Editing a minibinder against flagellar FliJ

The starting design is an 89-residue helical minibinder that lays its third and fourth helices against a mostly helical, positively charged face of the flagellar protein FliJ from Eubacteriales. All structures and binding outcomes here are computational predictions, not experimental measurements.

Target sequence: MELKQTKPIHLRCPKSGYDFSYNTNHIEEEIDKLKCEITSIRNQITQHKIQYTKTYHDEWYRRAQAALTSKNAQLQQLKKARKATAVEIQLQTNIIFKQLVEQKLGKEETLKLIKEAEEQMIYYNWDMATQKFTRFEGA

Starting binder sequence: MKEILKKLREIEVKLLKNLGKISGDKYEFFKKKFEEAGDNPKEIYIILEDVFNTIDQILNESDDDYDEIFDEVMSLRMELFELEDEVFN

Co-folded model of the target and the binder:
């Protein structure tokens, strides 16, 4: 059976610059599919080593290892794309949340709450080690 | 010490260092395997391939960002590819 080679999966995200642009369900399906392909190649390599215990280092094996390397690189690209998409979803979720608050409280009260939240940022610092905002203790 | 063995041992040291960052259990397991191989270039090469595959599996199953480890491991894998003919021919 010939080992199928496939193109790298590249879908560009316009805001993060990573190669992708789609919803989270699509990304997870592609990640799962790629993990299955990697597992399949790994299993074929194992069976090849069992069948040719002393001579398995042949042209098929070299091509299988190259395919495995390419698939692992594609998987890491997809994980970066998933992370960037999650950020975009969070940003859009915050926009929708503000719109829902405005629908319930009106524009004036919503703006007041937004300004209060922005003012509370003076109590937070960006921690480079954890890459998170942390609140000052006490005062 | 032969040139090919030296190159394989250099890859081994760097690869084990990266493996140790993500799995102490696998580090100890493969460290013992390399010791058992002695100065046999073919056995060292085969163990190196097993370590690469183990690292790939760990990284694929993790949600953590291991970009630096992945990049170094990819470079080491290409170095190993260049040695294959010399080791087996």
């Amino acid at each position: 059976m010939e080992l199928k080679q496939t193109k790298p999966i590249h879908l560009r995200c316009p805001k993060s610059g990573y190669d992708f642009s789609y919803n989270t369900n699509h990304i997870e399906e592609e990640i799962d599919k790629l993990k299955c392909e990697i597992t399949s190649i790994r299993n074929q390599i194992t069976q090849h080593k069992i069948q040719y215990t002393k001579t398995y280092h042949d042209e098929w094996y070299r091509r299988a290892q190259a395919a495995l390397t390419s698939k692992n690189a594609q998987l890491q690209q997809l994980k970066k794309a998933r992370k960037a998409t999650a950020v975009e979803i969070q940003l859009q979720t915050n926009i929708i949340f503000k719109q829902l608050v405005e629908q319930k409280l009106g524009k004036e009260e919503t703006l007041k709450l937004i300004k209060e939240a922005e003012e509370q940022m003076i109590y937070y610092n960006w921690d480079m080690a954890t890459q998170k905002f942390t609140r000052f203790e006490g005062a | 010490m032969k040139e090919i063995l030296k190159k394989l041992r250099e890859i081994e040291v760097k690869l084990l260092k990266n493996l140790g960052k993500i799995s102490g259990d696998k580090y100890e397991f493969f460290k013992k395997k390399f010791e058992e191989a002695g100065d046999n270039p073919k056995e060292i090469y085969i163990i190196l391939e097993d370590v690469f595959n183990t690292i790939d599996q760990i990284l694929n199953e993790s949600d953590d960002d291991y970009d630096e480890i992945f990049d170094e491991v990819m470079s080491l894998r290409m170095e190993l590819f260049e040695l294959e003919d010399e080791v087996f021919n």

At one end of the site, binder I46, E49, E84 and F88 gather around the target loop carrying Y56 and H57. In the middle, binder D56 and N60 hydrogen-bond to target N72, while binder F70, M74 and R77 rest against the stretch from target T69 to Q76. At the other end, the binder's connecting loop and neighboring residues meet target K79, K80 and K83. Each candidate is compared with the parent, meaning the best design so far.

The first candidate combines Y45R, F70Y and F81M, and is disfavored by the calculation. In the parent, binder F70 lies against target A73 and Q76, Y45 grazes target H57, and F81 grazes target A66 and T69. The edited binder has no reliable placement, so its contacts cannot be read and no single edit can be blamed.

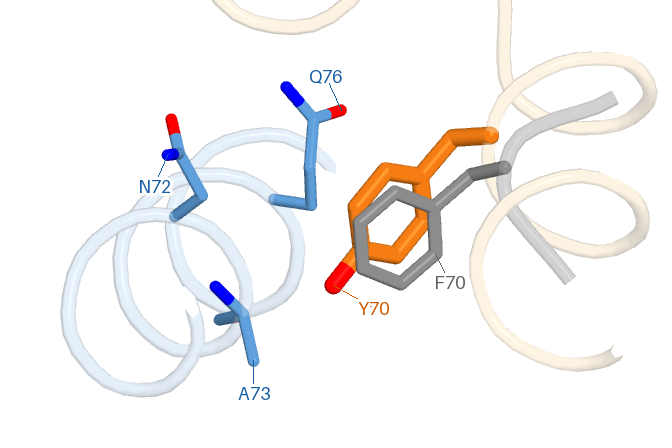
F70Y beside target N72, A73 and Q76, with the old side chain in gray, the new one in orange and target residues in blue. Throughout, dashed lines are the polar contacts of just the one model drawn; the text follows the consensus of the predictions, so the two can differ.

With I46S, predicted affinity is essentially unchanged. The isoleucine leans on target Y56, whereas the small serine only brushes Y56 and K49. The salt bridge to target K49 passes from binder D50 to E49, and binder R77 loses its hydrogen bond to target T69. A large hydrophobic side chain seems dispensable here.

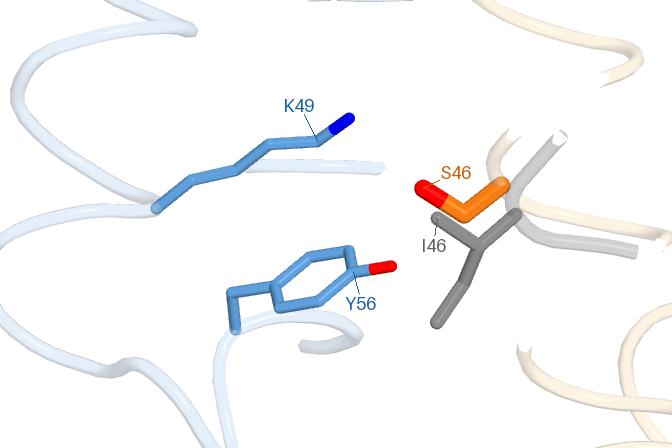
I46S with target K49 and Y56.

Q57E leaves predicted binding about where it was. Glutamine and glutamate both sit at the edge of contact with target R42, so the added charge finds no firm partner in this model.

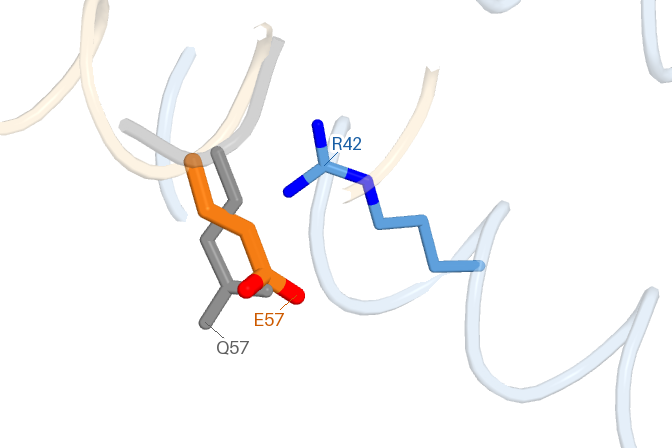
Q57E with target R42.

Y45V is predicted to bind more tightly. Tyrosine and valine each make only glancing contact with target H57, and elsewhere binder E84 loses its salt bridge to target R62. These contacts do not explain the gain. The valine is carried forward.

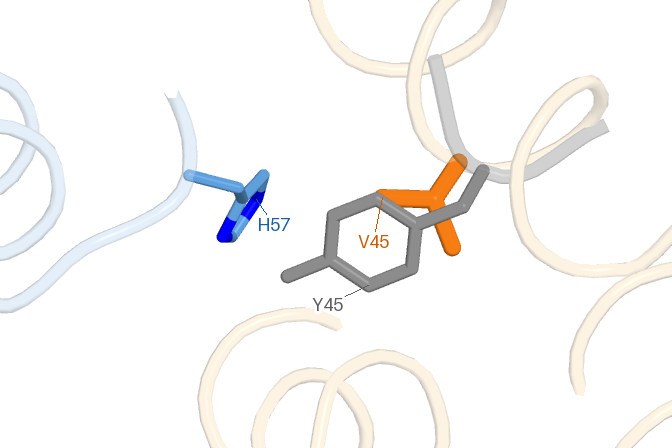
Y45V with target H57.

For E84A, the calculation shows no clear preference. In this parent the glutamate only skims target H57 and R62, and alanine keeps a faint contact with R62. There appears to be little to lose by shortening it.

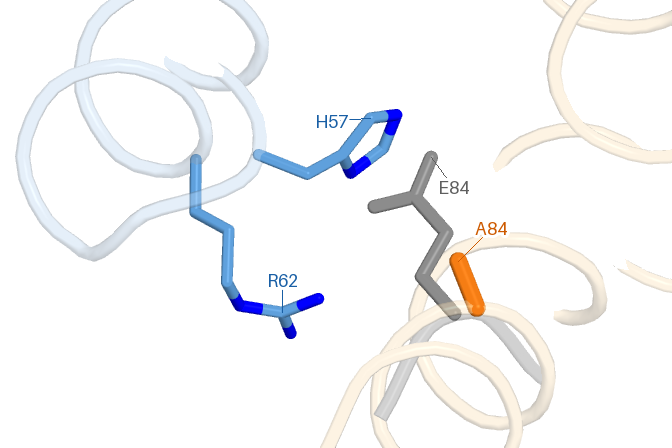
E84A with target H57 and R62.

Together, D63F, D65S and R77A are expected to hurt. Binder D63 has no lasting target contact, but D65 pairs with target K83, and R77 both packs against and hydrogen-bonds to target T69. The candidate has no dependable pose. Removing two polar contacts is a plausible cause, though the new phenylalanine in the loop could also contribute.

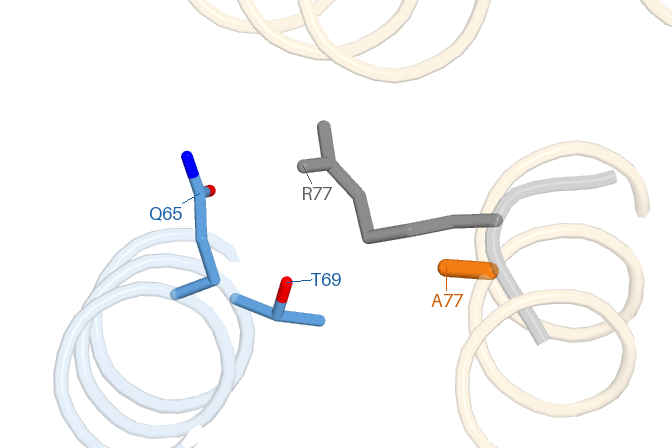
R77A with target Q65 and T69.

Pairing D56E with F88M makes little difference to predicted affinity. Glutamate keeps the aspartate's hydrogen bond and packing with target N72, and methionine replaces the ring against target H57. Binder R77 loses its hydrogen bond to target T69. Each substitution preserves its local role, which probably explains the tolerance.

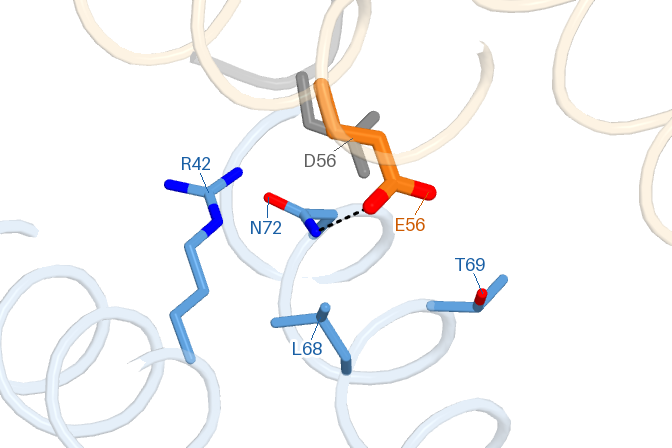
D56E with target R42, L68, T69 and N72.

E49Q is expected to be a weaker binder. The parent's glutamate hydrogen-bonds to target H57 and Y61 and packs against the latter, but with glutamine the complex cannot be modelled with confidence. Since the two side chains are nearly the same size, the result suggests that the charged carboxylate matters.

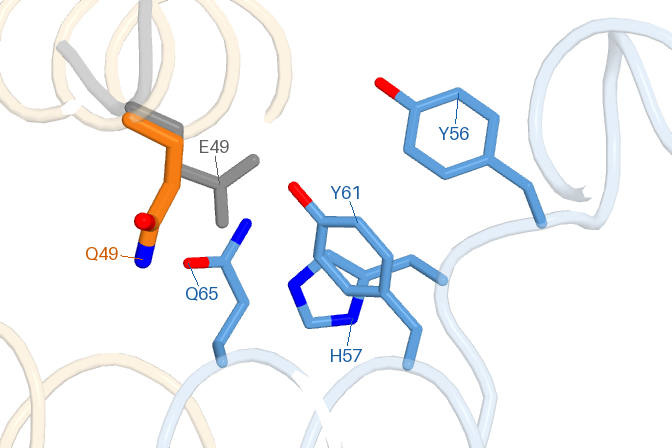
E49Q with target Y56, H57, Y61 and Q65.

D56L is about neutral in the calculation. Leucine gives up the hydrogen bond to target N72 and packs against T69 and N72. Binder N53 gains contacts with target Q65 and L68, and binder I46 with target H57, while the hydrogen bonds from binder E49 to target Y61 and binder R77 to target T69 disappear. The gains may offset the losses, and position 56 apparently need not be polar.

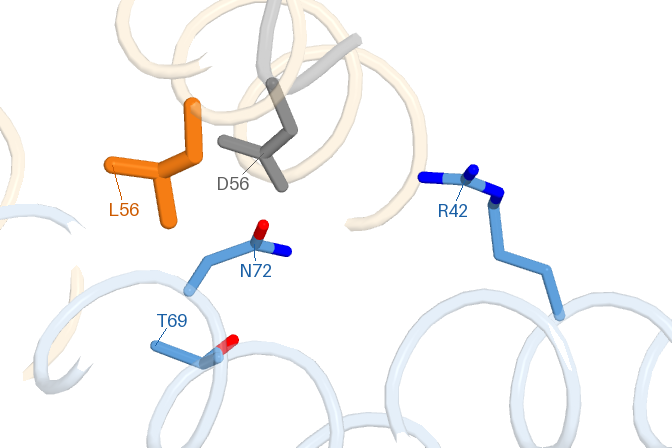
D56L with target R42, T69 and N72.

With E49L, predicted affinity falls. Leucine cannot make the glutamate's hydrogen bonds to target H57 and Y61, and no trustworthy pose emerges. Taken with the glutamine result, this suggests that neither a neutral polar group nor a hydrophobic one can stand in for the acid.

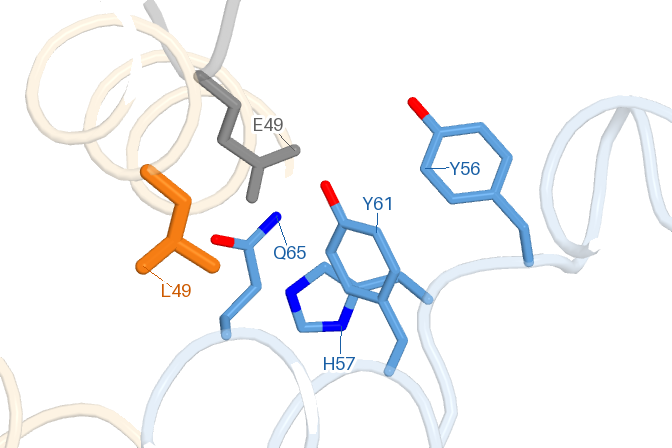
E49L with target Y56, H57, Y61 and Q65.

The combination of E49D and Q57E is favored by the calculation. Aspartate retains the hydrogen bonds to target H57 and Y61 and the packing on Y61, while binder residue 57 lies against target R42 before and after. Q57E alone was neutral in an earlier parent, which hints at a benefit from the shorter acid at 49, but E49D is not tested alone and the contacts do not settle it. Both edits enter the parent.

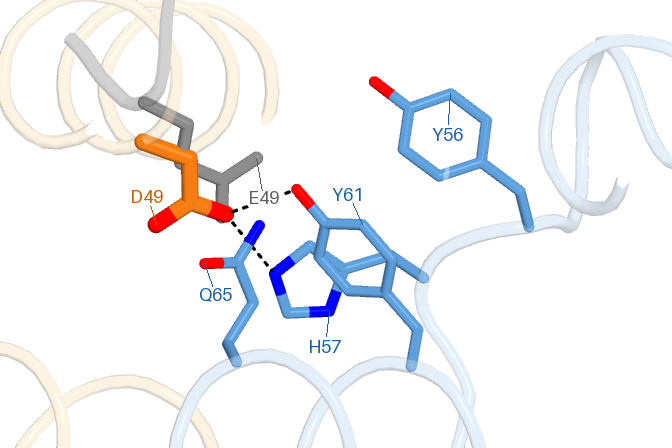
E49D with target Y56, H57, Y61 and Q65.

A candidate carrying R77S and F88L is predicted to bind more weakly. The binder shifts, with serine bonding to target Q65 where arginine bonded to T69, and leucine spreading along target K54 to H57 where phenylalanine touched H57. Binder D49 leaves target Y61 for K49, binder D50 loses its salt bridge to that lysine, and binder N53 bonds to target T46. The new contacts seemingly fail to make up for the old arrangement, and either edit could drive the move.

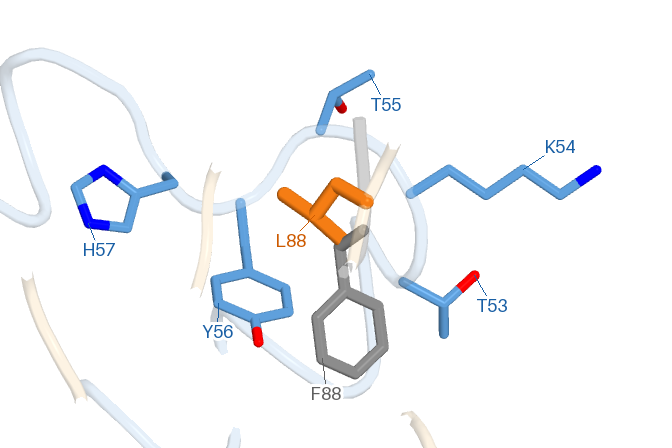
F88L with target T53, K54, T55, Y56 and H57, the old binder laid onto the new pose.

When E57A is joined by F70Y, the calculation disfavors the result. Alanine barely reaches target R42, against which the glutamate rested. Tyrosine keeps the phenylalanine's packing on target A73 and Q76. The loss at R42 is the visible change, but placing a hydroxyl in the packed patch may also carry a cost.

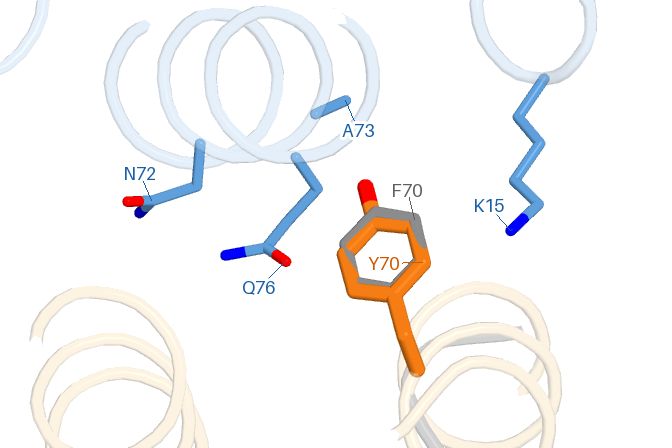
F70Y with target K15, N72, A73 and Q76.

D56F is expected to be a stronger binder. The ring packs on target N72 without the aspartate's hydrogen bond. Nearby, binder F70 gains contact with target N72 and binder M74 with target A73. Binder D67 trades its salt bridge to target K80 for a hydrogen bond to Q76, which binder N60 gives up. Because glutamate and leucine were neutral in an earlier parent, the broad aromatic face may be what improves the fit. The phenylalanine stays.

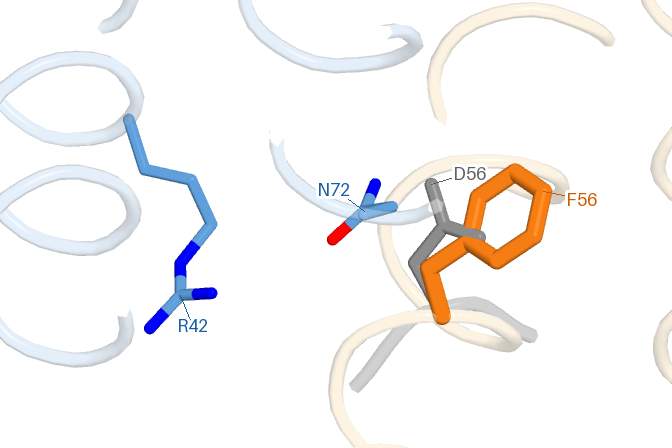
D56F with target R42 and N72.

With N53H, E57Y and F81Q, predicted affinity falls sharply. Binder N53 had a hydrogen bond to target Q65, but histidine merely grazes R42. Binder E57 had a salt bridge to target R42 and F81 covered target Q65, A66 and T69, yet neither replacement holds a steady contact. Binder D49 also stops packing on target Y61. Losing contacts on both helices likely accounts for the size of the drop, though the shares cannot be separated.

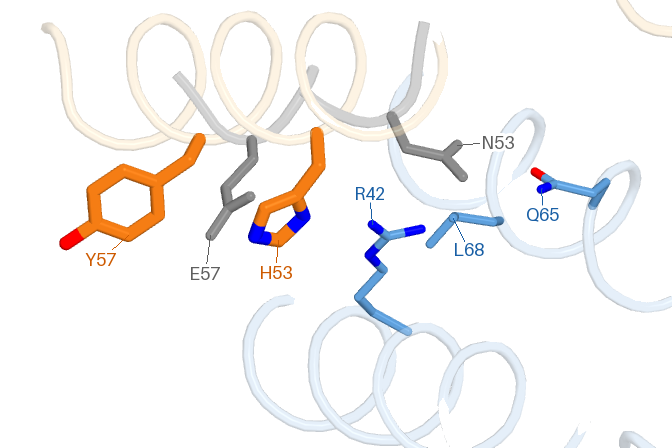
N53H and E57Y with target R42, Q65 and L68.

D85E has no appreciable effect on predicted binding. Both acids form a salt bridge with target R62, whose long, flexible side chain can presumably accommodate the extra methylene.

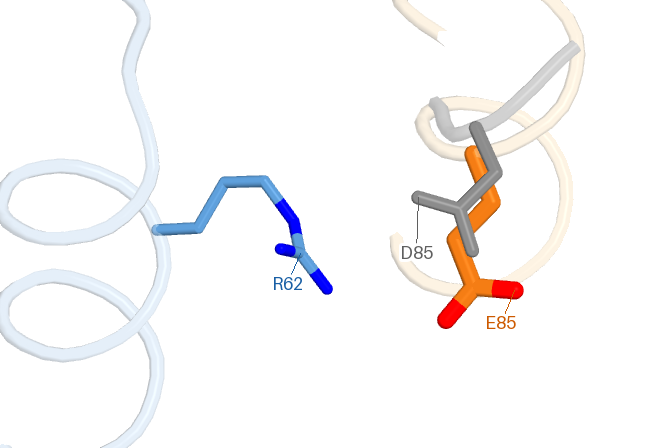
D85E with target R62.

As a group, I46S, L80S and N89S are expected to help. Serine 46 replaces packing on target Y56 with a hydrogen bond, while binder positions 80 and 89 make no persistent target contact before or after. Binder R77 gains a hydrogen bond to target Q65, and binder E84 one to target H57. I46S alone was neutral in the starting design, so the gain may depend on the other two serines or on the edits adopted since. All three are kept.

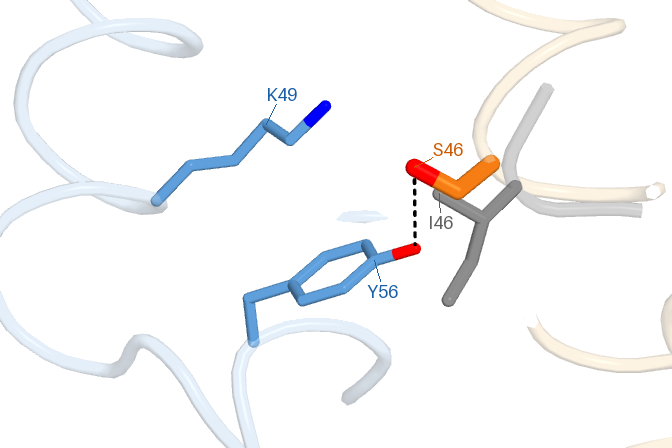
I46S with target K49 and Y56.

Adding I69V, D85E and F88Y leaves predicted affinity roughly level. Binder position 69 stays clear of the target, and tyrosine rests on target H57 as phenylalanine did. This time glutamate 85 does not retain the salt bridge to target R62, which suggests that this pairing is not essential.

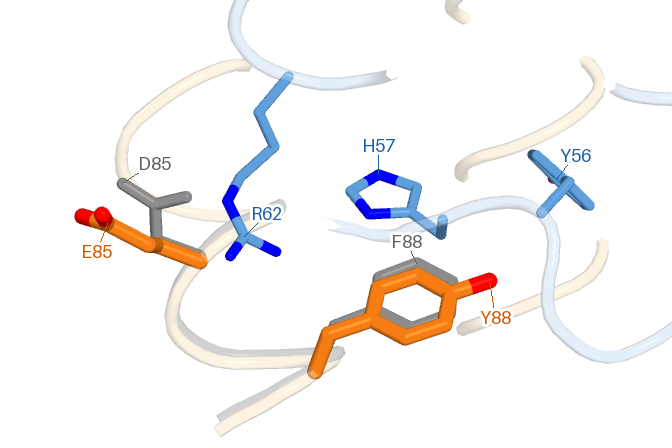
F88Y and D85E with target Y56, H57 and R62.

L59I is neither favored nor disfavored by the calculation. Binder residue 59 hydrogen-bonds to target K79 through its backbone, and that bond survives the change in side-chain branching.

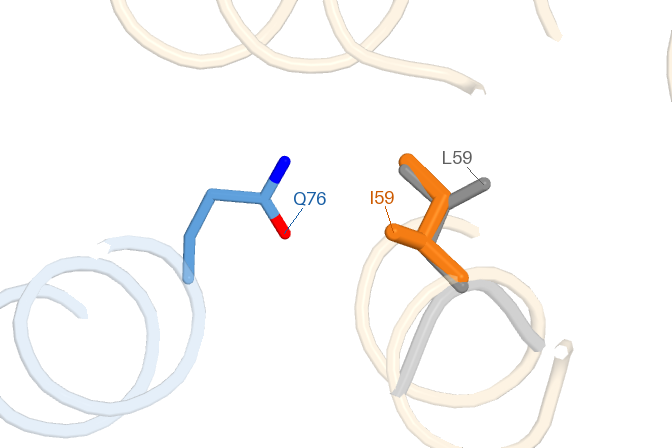
L59I with target Q76.

The best design overall is the candidate that introduced the three serines. It carries Y45V, I46S, E49D, D56F, Q57E, L80S and N89S, has a confidently modelled interface, and is predicted to bind far more tightly than the starting design.

Final binder sequence: MKEILKKLREIEVKLLKNLGKISGDKYEFFKKKFEEAGDNPKEIVSILDDVFNTIFEILNESDDDYDEIFDEVMSLRMESFELEDEVFS

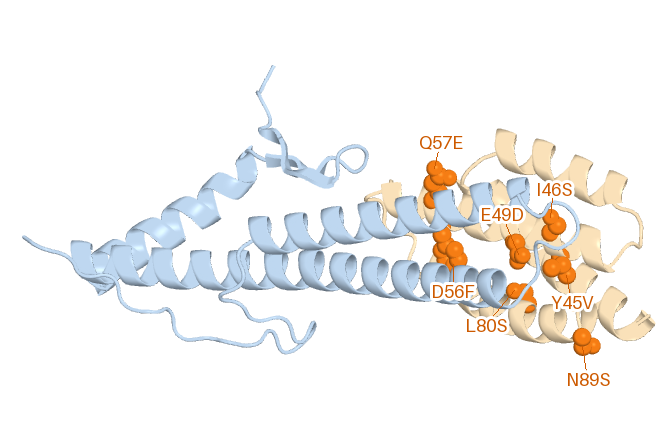
The final complex, with the target in pale blue, the binder in pale orange and the side chains that differ from the start as orange spheres.

The predictions favor a binder with an acid at position 49, facing target H57 and Y61, and nonpolar packing along the target helix from Q65 to Q76. Binder F56 covers target N72, with F70, M74 and F81 forming the rest of that surface. The acid and the aromatic at 56 are both supported by single edits. Valine is also preferred to tyrosine at binder 45, for reasons the contacts leave unclear.

Around this center, the favored model matches the target's positive charges with acids: binder D50 with target K49, E57 with R42, D65 with K83 and D85 with R62. Binder N60 bonds to target N72 and R77 to target Q65, while the binder's backbone at 59, 60 and 62 holds target K79. There is latitude at binder 46, 59, 84 and 85, and methionine or tyrosine can replace F88 against target H57.

The clearest thing the predictions advise against is removing the charge at binder 49. Shrinking R77, replacing F81, adding a hydroxyl to F70 and swapping E57 for alanine or tyrosine also call for caution. Each appears only in disfavored combinations, however, so its individual predicted cost remains uncertain.